The surface this antibody Fv covers on its target, a BrnT family toxin from unclassified Candidatus Melainabacteria, is mostly beta strand and loop, with exposed aromatic rings among basic side chains. Every structure and binding outcome here comes from computation, and none is measured in the lab.

Target: MFYHEFEWDDGNEPKVSIRASLEEVESAFYDRKKKTLRTYFNRYEMYARTGSGRYLFVVYQRKAGGIIRVISVRNMTRNNKRYYRRK

Starting design: VH: EVQLVESGAEVKKPGSSVKVSCMASGGKYRSLGASWVRQAPGQGLEWMGGITLPLGTANYAQKFQGRVTITADASTSTVYMELSSLRSEDTAVYYCARLFAYGSDDLDGEVTLVWGQGTTVTVSS VL: QSALTQPASLSGSPGQSITISCSGSSSDVDKDSSFSWYQQHPGKAPKLIIYDVNKRASGVSDRLSGSKSGTTASLTISGLQAEDEADYYCSSIYEGFTEVFGGGTKLTVL

The predicted pose of the binder on its target:
């Protein structure tokens, strides 16, 4: 069983927790059907469902050692859901 | 290594539009996105907007919202910027800066940022 | 007015170290802002030298380093050489790739 490690601090936790609990956001990273696009050197967009079934759009960085730092979270748009469901 | 070629210099009248192209060639790559950055004579760099791929979602600096359109054509590996309602203050060099990934699906693989040579746009009567 | 403030000019002597600052307001820059630095010689396109605060672009000398404290990024150039004389721009990247540039710093090597 693999586990993701997350970095949370007073720089990202407040802005993310307004949109979803940190546990809910972390659960989205375990979605086996998630789609991830690389948008910059170490920045990524992830289209994923949470453990509770929410459709999230997550912007994150990968830090040294594979540690995930979430930058922003929002609900998927209709177009985002269309992309997420593509085979 | 990938190379970028921007379209040639333009001389435009006030009130017209300009469309600058930025074509990528050389090697095997995936385009992650592009930005357009301009520089008026003797001035600094100014971000105009960018586009993410493959969705083709564009976003623009507030200053240019409503006047700039950024698009991409995957079949020709070309990104475009169109600026409308030109004024003399739009006289500048217009750069494309494009981000590329190499390899098939490695999210940890190499990424490079490549700049075009710049396109001089002169707006005068 | 730029959202990122840089000194307009700086100078240093060959062999010295110099630091260029890049400050954003707390309302426009947060702890997750990804700072980049570009070098531009006269008549040339900008060249990325530092990304993600402190990572050197391919082929960039280890004399160049980046750091951040709060909403202020810094570019340090050690062992100044004549070829370091150029304009330097910081940028801040939000959310994916939305980018804002600083006003630029003209570095002179005396």
């Amino acid at each position: 069983m693999f586990y993701h490690e997350f970095e949370w601090d007073d720089g990202n936790e407040p802005k993310v927790s307004i949109r979803a609990s940190l546990e809910e956001v972390e659960s989205a990273f375990y979605d086996r059907k998630k789609k991830t696009l690389r948008t910059y050197f170490n920045r990524y967009e992830m289209y994923a469902r949470t453990g509770s079934g929410r459709y999230l759009f997550v912007v994150y960085q990968r830090k040294a050692g594979g540690i995930i730092r979430v930058i922003s979270v929002r609900n998927m748009t209709r177009n985002n859901k269309r992309y997420y469901r593509r085979k | 290594e990938v190379q970028l070629v921007e379209s040639g210099a333009e001389v435009k009248k006030p009130g017209s539009s300009v469309k600058v192209s930025c074509m990528a060639s050389g090697g095997k790559y995936r385009s992650l996105g592009a930005s357009w950055v301009r520089q008026a004579p003797g001035q600094g760099l100014e971000w105009m907007g960018g586009i993410t791929l493959p969705l083709g979602t564009a976003n623009y600096a507030q200053k240019f919202q409503g006047r700039v359109t950024i698009t991409a054509d995957a079949s020709t590996s070309t990104v475009y910027m169109e600026l409308s309602s030109l004024r003399s203050e739009d006289t500048a060099v217009y750069y494309c800066a494009r981000l590329f990934a190499y390899g098939s699906d490695d999210l940890d693989g190499e990424v490079t940022l490549v700049w075009g040579q710049g396109t001089t746009v002169t707006v005068s009567s | 007015q730029s959202a990122l403030t840089q000194p307009a000019s700086l100078s240093g002597s060959p062999g010295q170290s110099i630091t260029i600052s890049c400050s954003g307001s707390s309302s426009d820059v947060d702890k997750d802002s990804s700072f980049s630095w570009y070098q531009q010689h006269p008549g040339k396109a900008p060249k990325l030298i530092i990304y993600d605060v402190n990572k050197r672009a391919s082929g960039v000398s280890d004399r160049l380093s980046g750091s951040k404290s709060g909403t202020t990024a810094s570019l340090t150039i050690s062992g100044l050489q004549a070829e370091d004389e150029a304009d330097y721009y910081c940028s801040s990247i939000y959310e994916g790739f939305t980018e804002v540039f600083g006003g630029g710093t003209k570095l002179t090597v005396l």

Binder residues are labelled heavy or light, and unlabelled ones belong to the target. Numbering runs sequentially along each chain.

In the starting model, both chains gather around Y40 and F41. The heavy chain's CDR-H3 also lies against R38 and Y44, while acidic binder residues pair with K15, R62, R69 and R74. Each mutant is compared with the incumbent, the best design so far.

## Mutant 1

Is the variant with heavy L32F, light D32E and light I93L an improvement over the incumbent?

Result: No, it is predicted to be on par, and the starting design stays. In CDR-H1, heavy F32 extends the leucine's contact with R38 to T39 and Y40. In CDR-L1, light E32 keeps the R69 salt bridge but loses K15 and approaches the like-charged D9. Light L93, in CDR-L3, still touches Y40. Gains and losses may cancel.

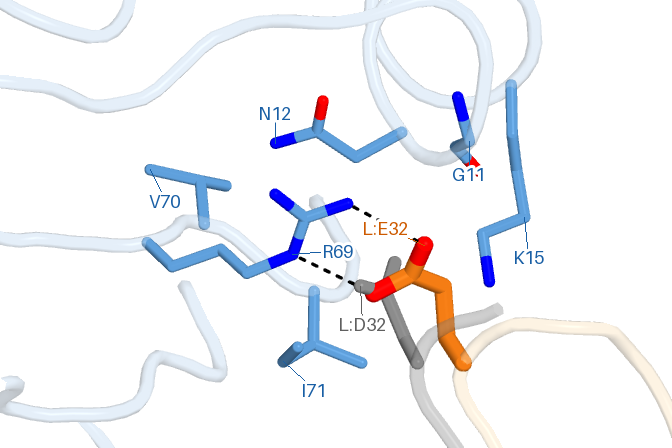
Light D32E near K15, R69 and I71, with the old side chain gray, the new one orange and target residues blue. These views use one predicted model apiece and draw its polar contacts as dashes; a bond that most other predictions lack is treated as absent in the text.

## Mutant 2

Should heavy L107I go into the affinity-maturation round?

Result: It is optional; predicted binding seems unaffected, so it is left out. This CDR-H3 residue keeps its contacts with T36 and Y44 and adds R62, while light E95 loses its R74 salt bridge. Its hydrogen bonds to R38 and Y44 come from the backbone, which may explain why either isomer serves.

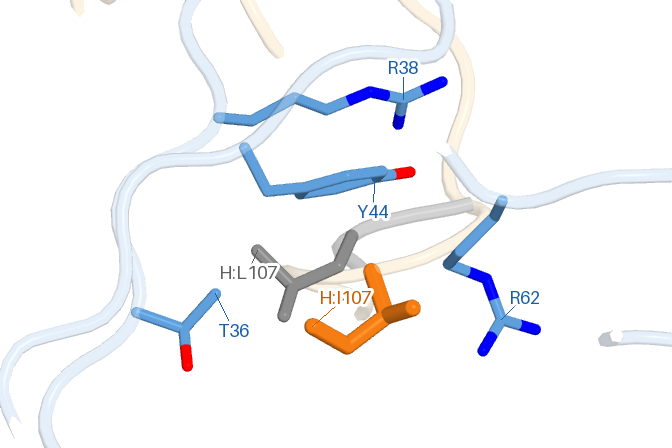
Heavy L107I with T36, R38, Y44 and R62.

## Mutant 3

Do light D32K, S34Y and G96R improve complementarity at the interface?

Result: No, predicted binding worsens, and the mutant is dropped. The model cannot place it reliably, leaving only the old contacts to reason from. Light D32 pairs with K15 and R69, so a lysine there would probably be repelled. Light S34 only grazes Y40 and R43, and light G96 has no stable partner, but their bulky replacements could also contribute.

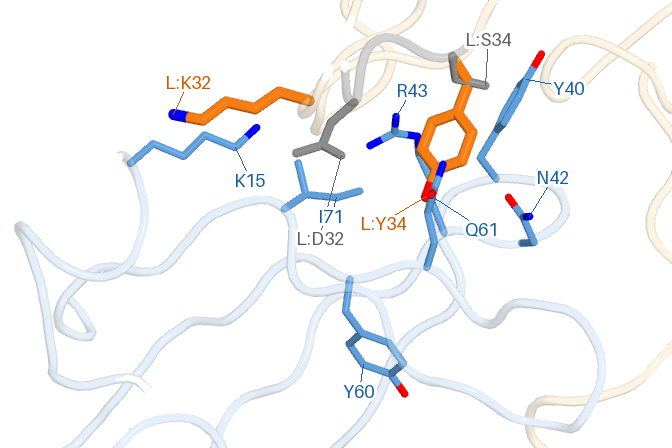
Light D32K and S34Y laid onto the earlier design's pose, near K15, Y40 and R43.

## Mutant 4

After heavy L99K, light D32E and light D52G, does the binder hold the target more or less avidly?

Result: Far less avidly, the prediction says, so the incumbent stays. No dependable pose emerges. Heavy L99, in CDR-H3, normally rests against Y40 and F41, where burying a charge could be costly. Glycine in CDR-L2 also removes the side chain with which light D52 hydrogen-bonds to N42. Light D32E is a weaker suspect, having been tolerated in mutant 1.

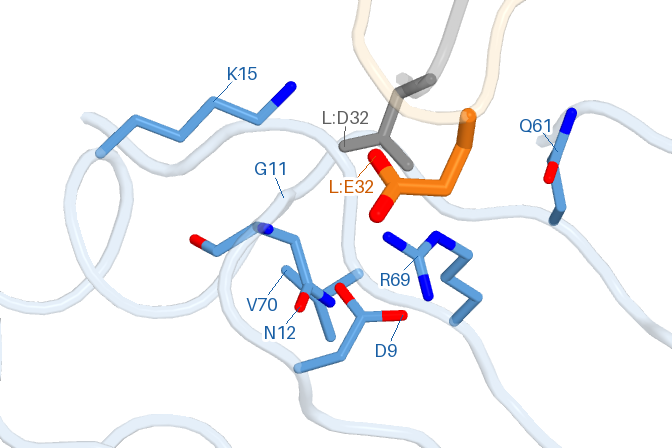
Light D32E laid onto the earlier design's pose, near D9, K15 and R69.

## Mutant 5

Heavy T52N, light S34D and light Y94L: good idea or bad idea for binding?

Result: Good idea; predicted affinity rises, and this becomes the incumbent. The contacts do little to explain it. Heavy N52, in CDR-H2, brushes L37 and T39 as well as the E45 that threonine grazed. Light position 34 shifts its faint contacts from Y40 and R43 to N42 and Q61, and light position 94 has no lasting partner before or after. Nearby, light D32 moves its backbone hydrogen bond from R43 to Q61. No single replacement can take the credit.

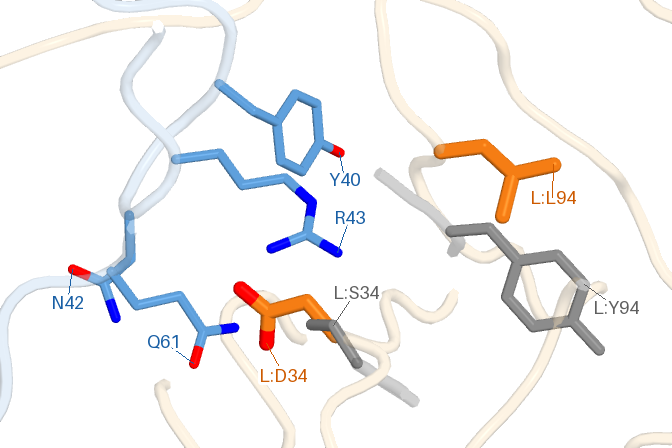
Light S34D and Y94L with Y40, N42, R43 and Q61.

## Mutant 6

How do heavy L107P, E110D and V111P affect recognition of the target?

Result: Predicted recognition suffers badly, and all are discarded. The complex cannot be modelled with confidence. In the incumbent, heavy L107 makes backbone hydrogen bonds to R38 and Y44, heavy V111 lies against R38 and F41, and heavy E110 has no regular partner. Proline lacks a backbone NH and restricts the chain's shape, so the prolines plausibly distort CDR-H3.

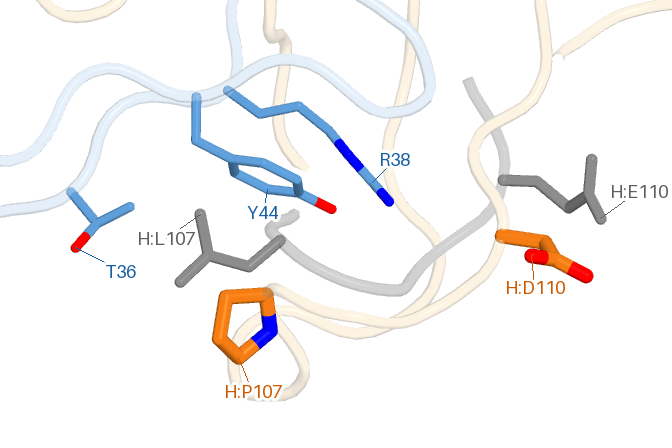
Heavy L107P and E110D near T36, R38 and Y44.

## Mutant 7

Is the variant with heavy L32W, heavy L99Y and light K31N an improvement over the incumbent?

Result: No, it is a predicted step backward and is set aside. Heavy W32 reaches beyond R38 to T39 and Y40, and heavy Y99 retains Y40 and F41, but heavy L113 loses touch with F41. Light N31 gives up the lysine's contact with G11 and its salt bridge to D10. Either crowding by the larger rings or the lost charge pair could be responsible.

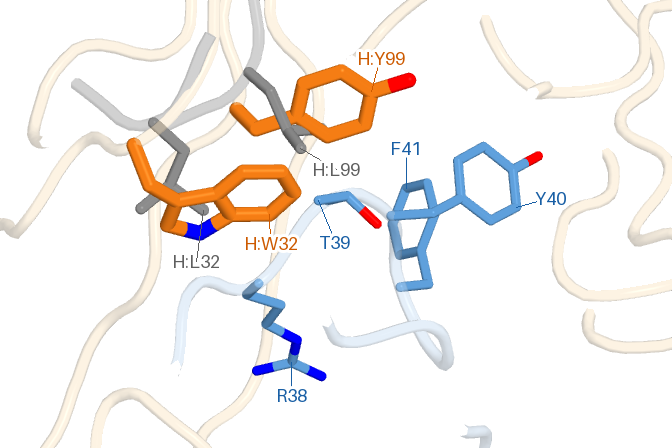
Heavy L99Y and L32W with R38, T39, Y40 and F41.

## Mutant 8

Should light F97W go into the affinity-maturation round?

Result: It is optional, with no change in binding expected, and phenylalanine stays. Either ring at this CDR-L3 position leans on T39. Light E95 picks up a contact with F57, but the larger ring itself finds no new partner.

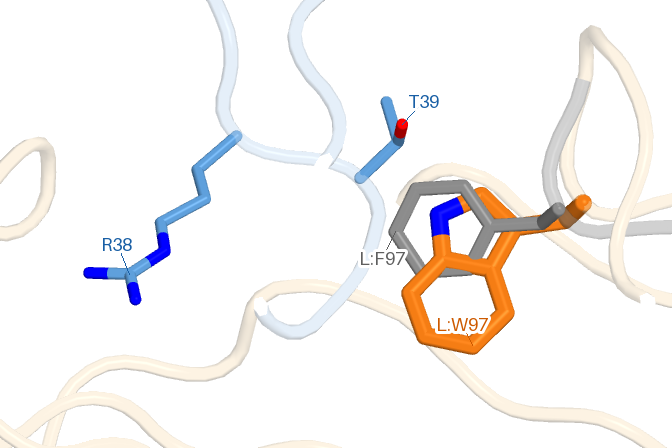
Light F97W beside R38 and T39.

## Mutant 9

Do heavy D108N, light D32E and light Y51A improve complementarity at the interface?

Result: No, computed binding is unchanged, and the incumbent stands. In CDR-H3, heavy N108 turns the R62 salt bridge into a hydrogen bond, and heavy L107 gains a backbone bond to R62. Light E32 again keeps R69, loses K15 and nears D9. Light A51, in the framework, still touches F41, which suggests the tyrosine ring is dispensable in this combination.

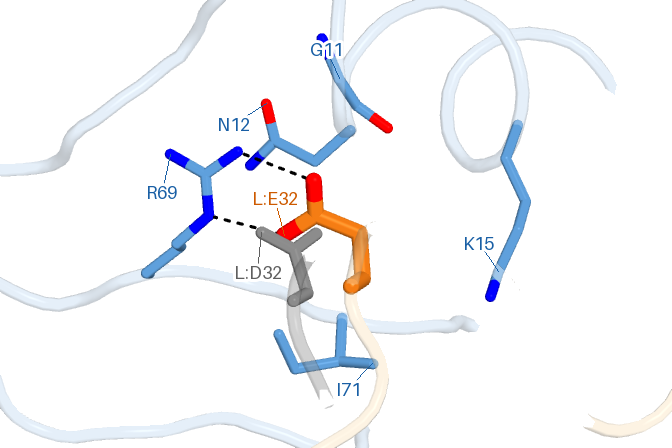
Light D32E with G11, N12, K15, R69 and I71.

## Mutant 10

After heavy V111L, does the binder hold the target more or less avidly?

Result: Apparently neither; modelled binding is level, so valine stays. Leucine covers the same R38 and F41. Around it, heavy L113 loses F41 and light S36 loses its hydrogen bond to Y40, while other contacts appear, including light F97 with Y40. The extra carbon seems merely to redistribute the packing.

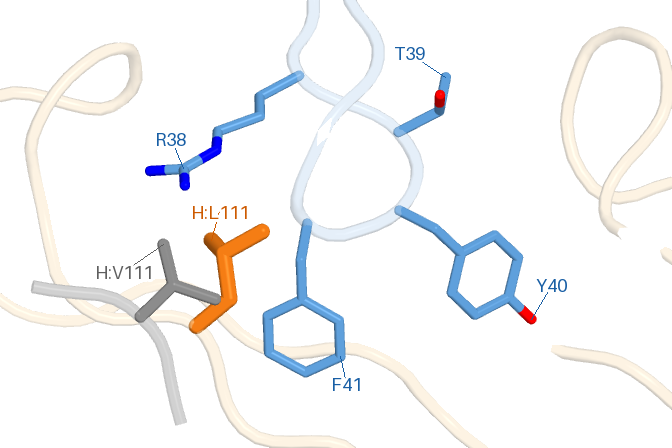
Heavy V111L with R38, Y40 and F41.

## Mutant 11

Light S36Q: good idea or bad idea for binding?

Result: Bad idea; predicted binding drops, and serine is kept. This CDR-L1 serine hydrogen-bonds to Y40, whereas glutamine only presses against it. Mutant 10 loses the same bond without a net penalty, so glutamine's length may be part of the problem.

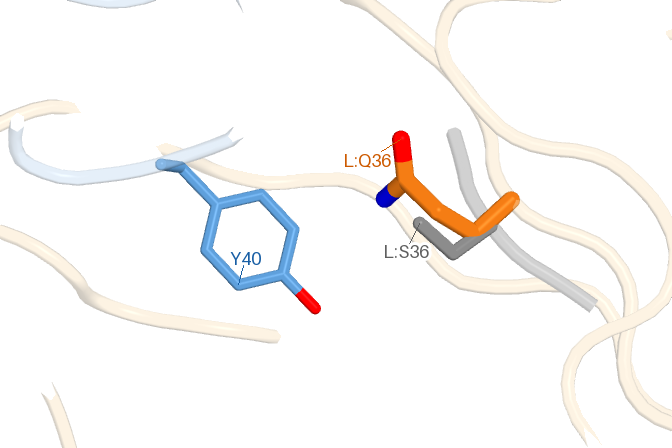
Light S36Q beside Y40.

## Mutant 12

What does heavy L99I do to recognition of the target?

Result: Predicted recognition is essentially the same, and leucine remains. Isoleucine keeps Y40 but loses F41. Other binder residues surround F41, which may make this one contact expendable.

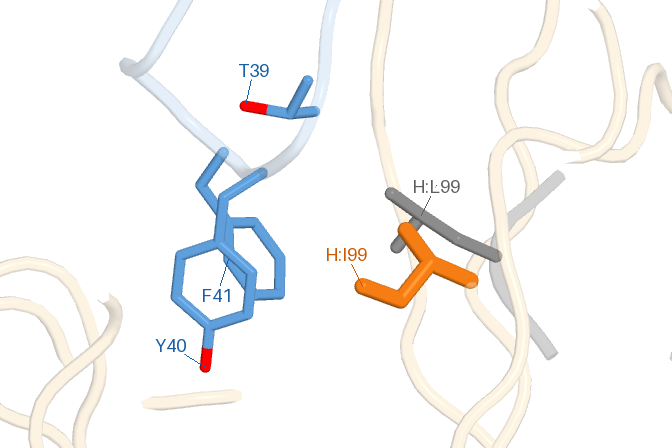
Heavy L99I with T39, Y40 and F41.

## Mutant 13

Is the variant with light D30S, Y51M and D52E an improvement over the incumbent?

Result: No, the prediction is a step backward, so it goes no further. Light S30, in CDR-L1, forfeits the aspartate's salt bridge with K15. Light M51 still meets F41, and light E52 touches F41 as well as N42. The lost charge pair is a plausible cause, though it is not tested alone.

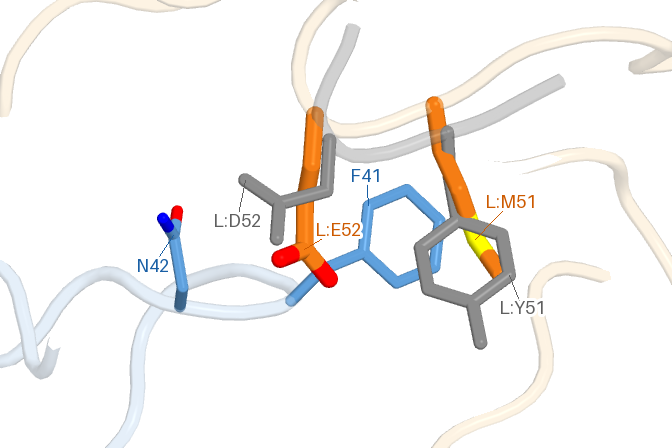
Light D52E and Y51M with F41 and N42.

## Mutant 14

Should light I93Y go into the affinity-maturation round?

Result: Yes; it is predicted to boost binding and joins the incumbent. Tyrosine keeps the isoleucine's contacts with Y40 and R43, extends to T39, and hydrogen-bonds to both the side chain and backbone of T39. Elsewhere, heavy L99 loses F41 and the backbone bond of light D32 returns to R43. The gain likely comes from a ring that packs while delivering a hydroxyl, something neither isoleucine nor leucine offers.

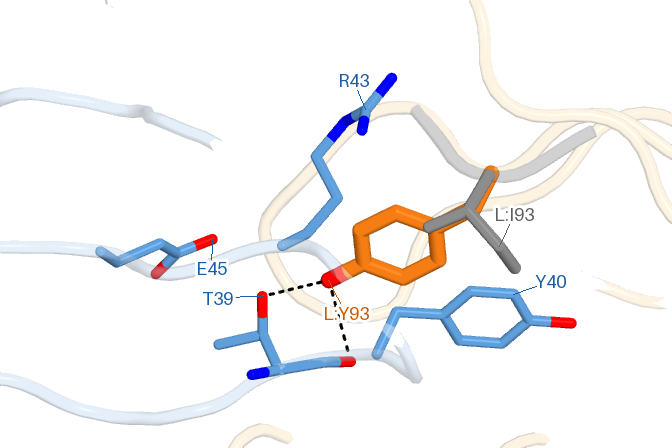
Light I93Y with T39, Y40, R43 and E45.

## Mutant 15

Does heavy D108E improve complementarity at the interface?

Result: No, predicted binding is unchanged, and aspartate stays. Both acids form the salt bridge with R62, whose flexible side chain can presumably accommodate either length. Heavy L99 regains F41 with no evident benefit.

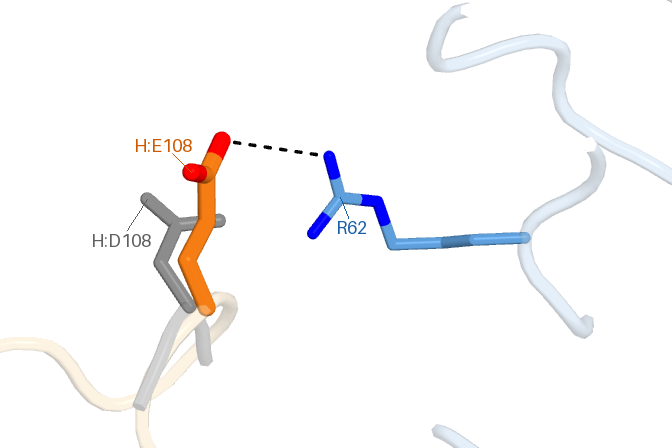
Heavy D108E facing R62.

## Mutant 16

After light G96S, does the binder hold the target more or less avidly?

Result: More avidly, by prediction, making this the new incumbent. The CDR-L3 glycine by now has a backbone hydrogen bond to E45. Serine preserves it and adds one from its side chain. A small hydroxyl donor suits a carboxylate, which probably explains the gain.

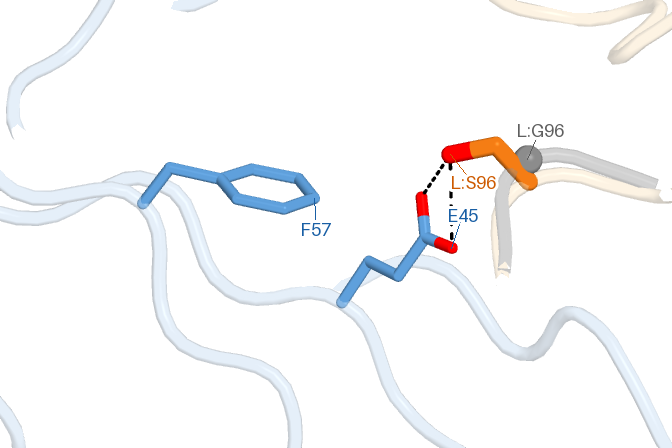
Light G96S with E45 and F57.

## Mutant 17

Light A57P: good idea or bad idea for binding?

Result: Neither, really; predicted binding holds steady, and alanine is retained. This CDR-L2 position makes no persistent target contact with either side chain, so proline has little at the interface to disturb.

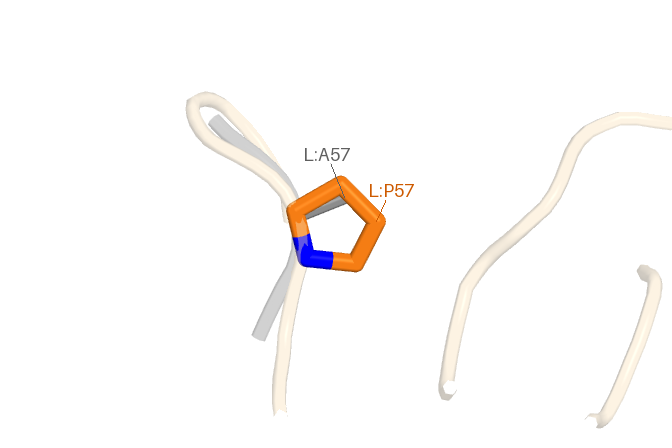
Light A57P, with no target residue close enough to draw.

## Mutant 18

How does heavy Y29S affect recognition of the target?

Result: Recognition looks much the same in the model, and the incumbent is kept. Neither tyrosine nor serine at this CDR-H1 position engages the target consistently, so removing the ring appears to cost nothing.

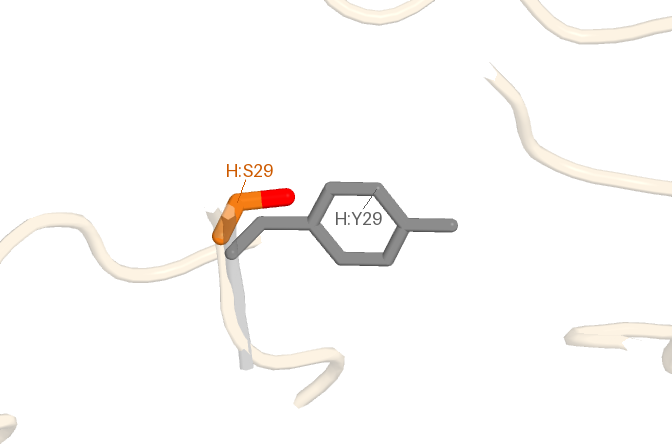
Heavy Y29S, with no target residue near enough to show.

## What the target wants

The best design is mutant 16, carrying heavy T52N and light S34D, I93Y, Y94L and G96S. It is predicted to bind far better than the start, with a confidently modelled interface.

Final design: VH: EVQLVESGAEVKKPGSSVKVSCMASGGKYRSLGASWVRQAPGQGLEWMGGINLPLGTANYAQKFQGRVTITADASTSTVYMELSSLRSEDTAVYYCARLFAYGSDDLDGEVTLVWGQGTTVTVSS VL: QSALTQPASLSGSPGQSITISCSGSSSDVDKDSDFSWYQQHPGKAPKLIIYDVNKRASGVSDRLSGSKSGTTASLTISGLQAEDEADYYCSSYLESFTEVFGGGTKLTVL

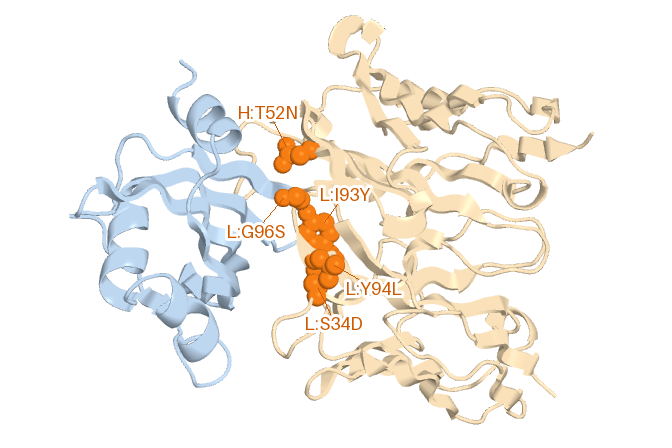
The whole final complex, with the target pale blue, the binder pale orange and side chains that differ from the start as orange spheres.

The predictions favor a nonpolar cradle around Y40 and F41, built from heavy L99, V111 and L113 with light L48 and Y51. Similar aliphatic residues at heavy 99, 107 and 111 make little difference. CDR-H3 should keep its backbone bonds to R38 and Y44.

The clearest predicted gains come from well-placed hydroxyls: tyrosine at light 93 for T39 and serine at light 96 for E45. Serine is also preferred over glutamine at light 36, beside Y40. Heavy N52, light D34 and light L94 are supported only as a set.

Around this core, the models favor matching charges: acids at light 30 and 32 for K15 and R69, and lysine at light 31 for D10. The pairings of heavy D108 with R62 and light E95 with R74 look more forgiving.

They argue against glutamine at light 36 and, on evidence from combined replacements only, against lysine at light 32 or heavy 99, prolines at heavy 107 and 111, and removing the charges at light 30 and 31.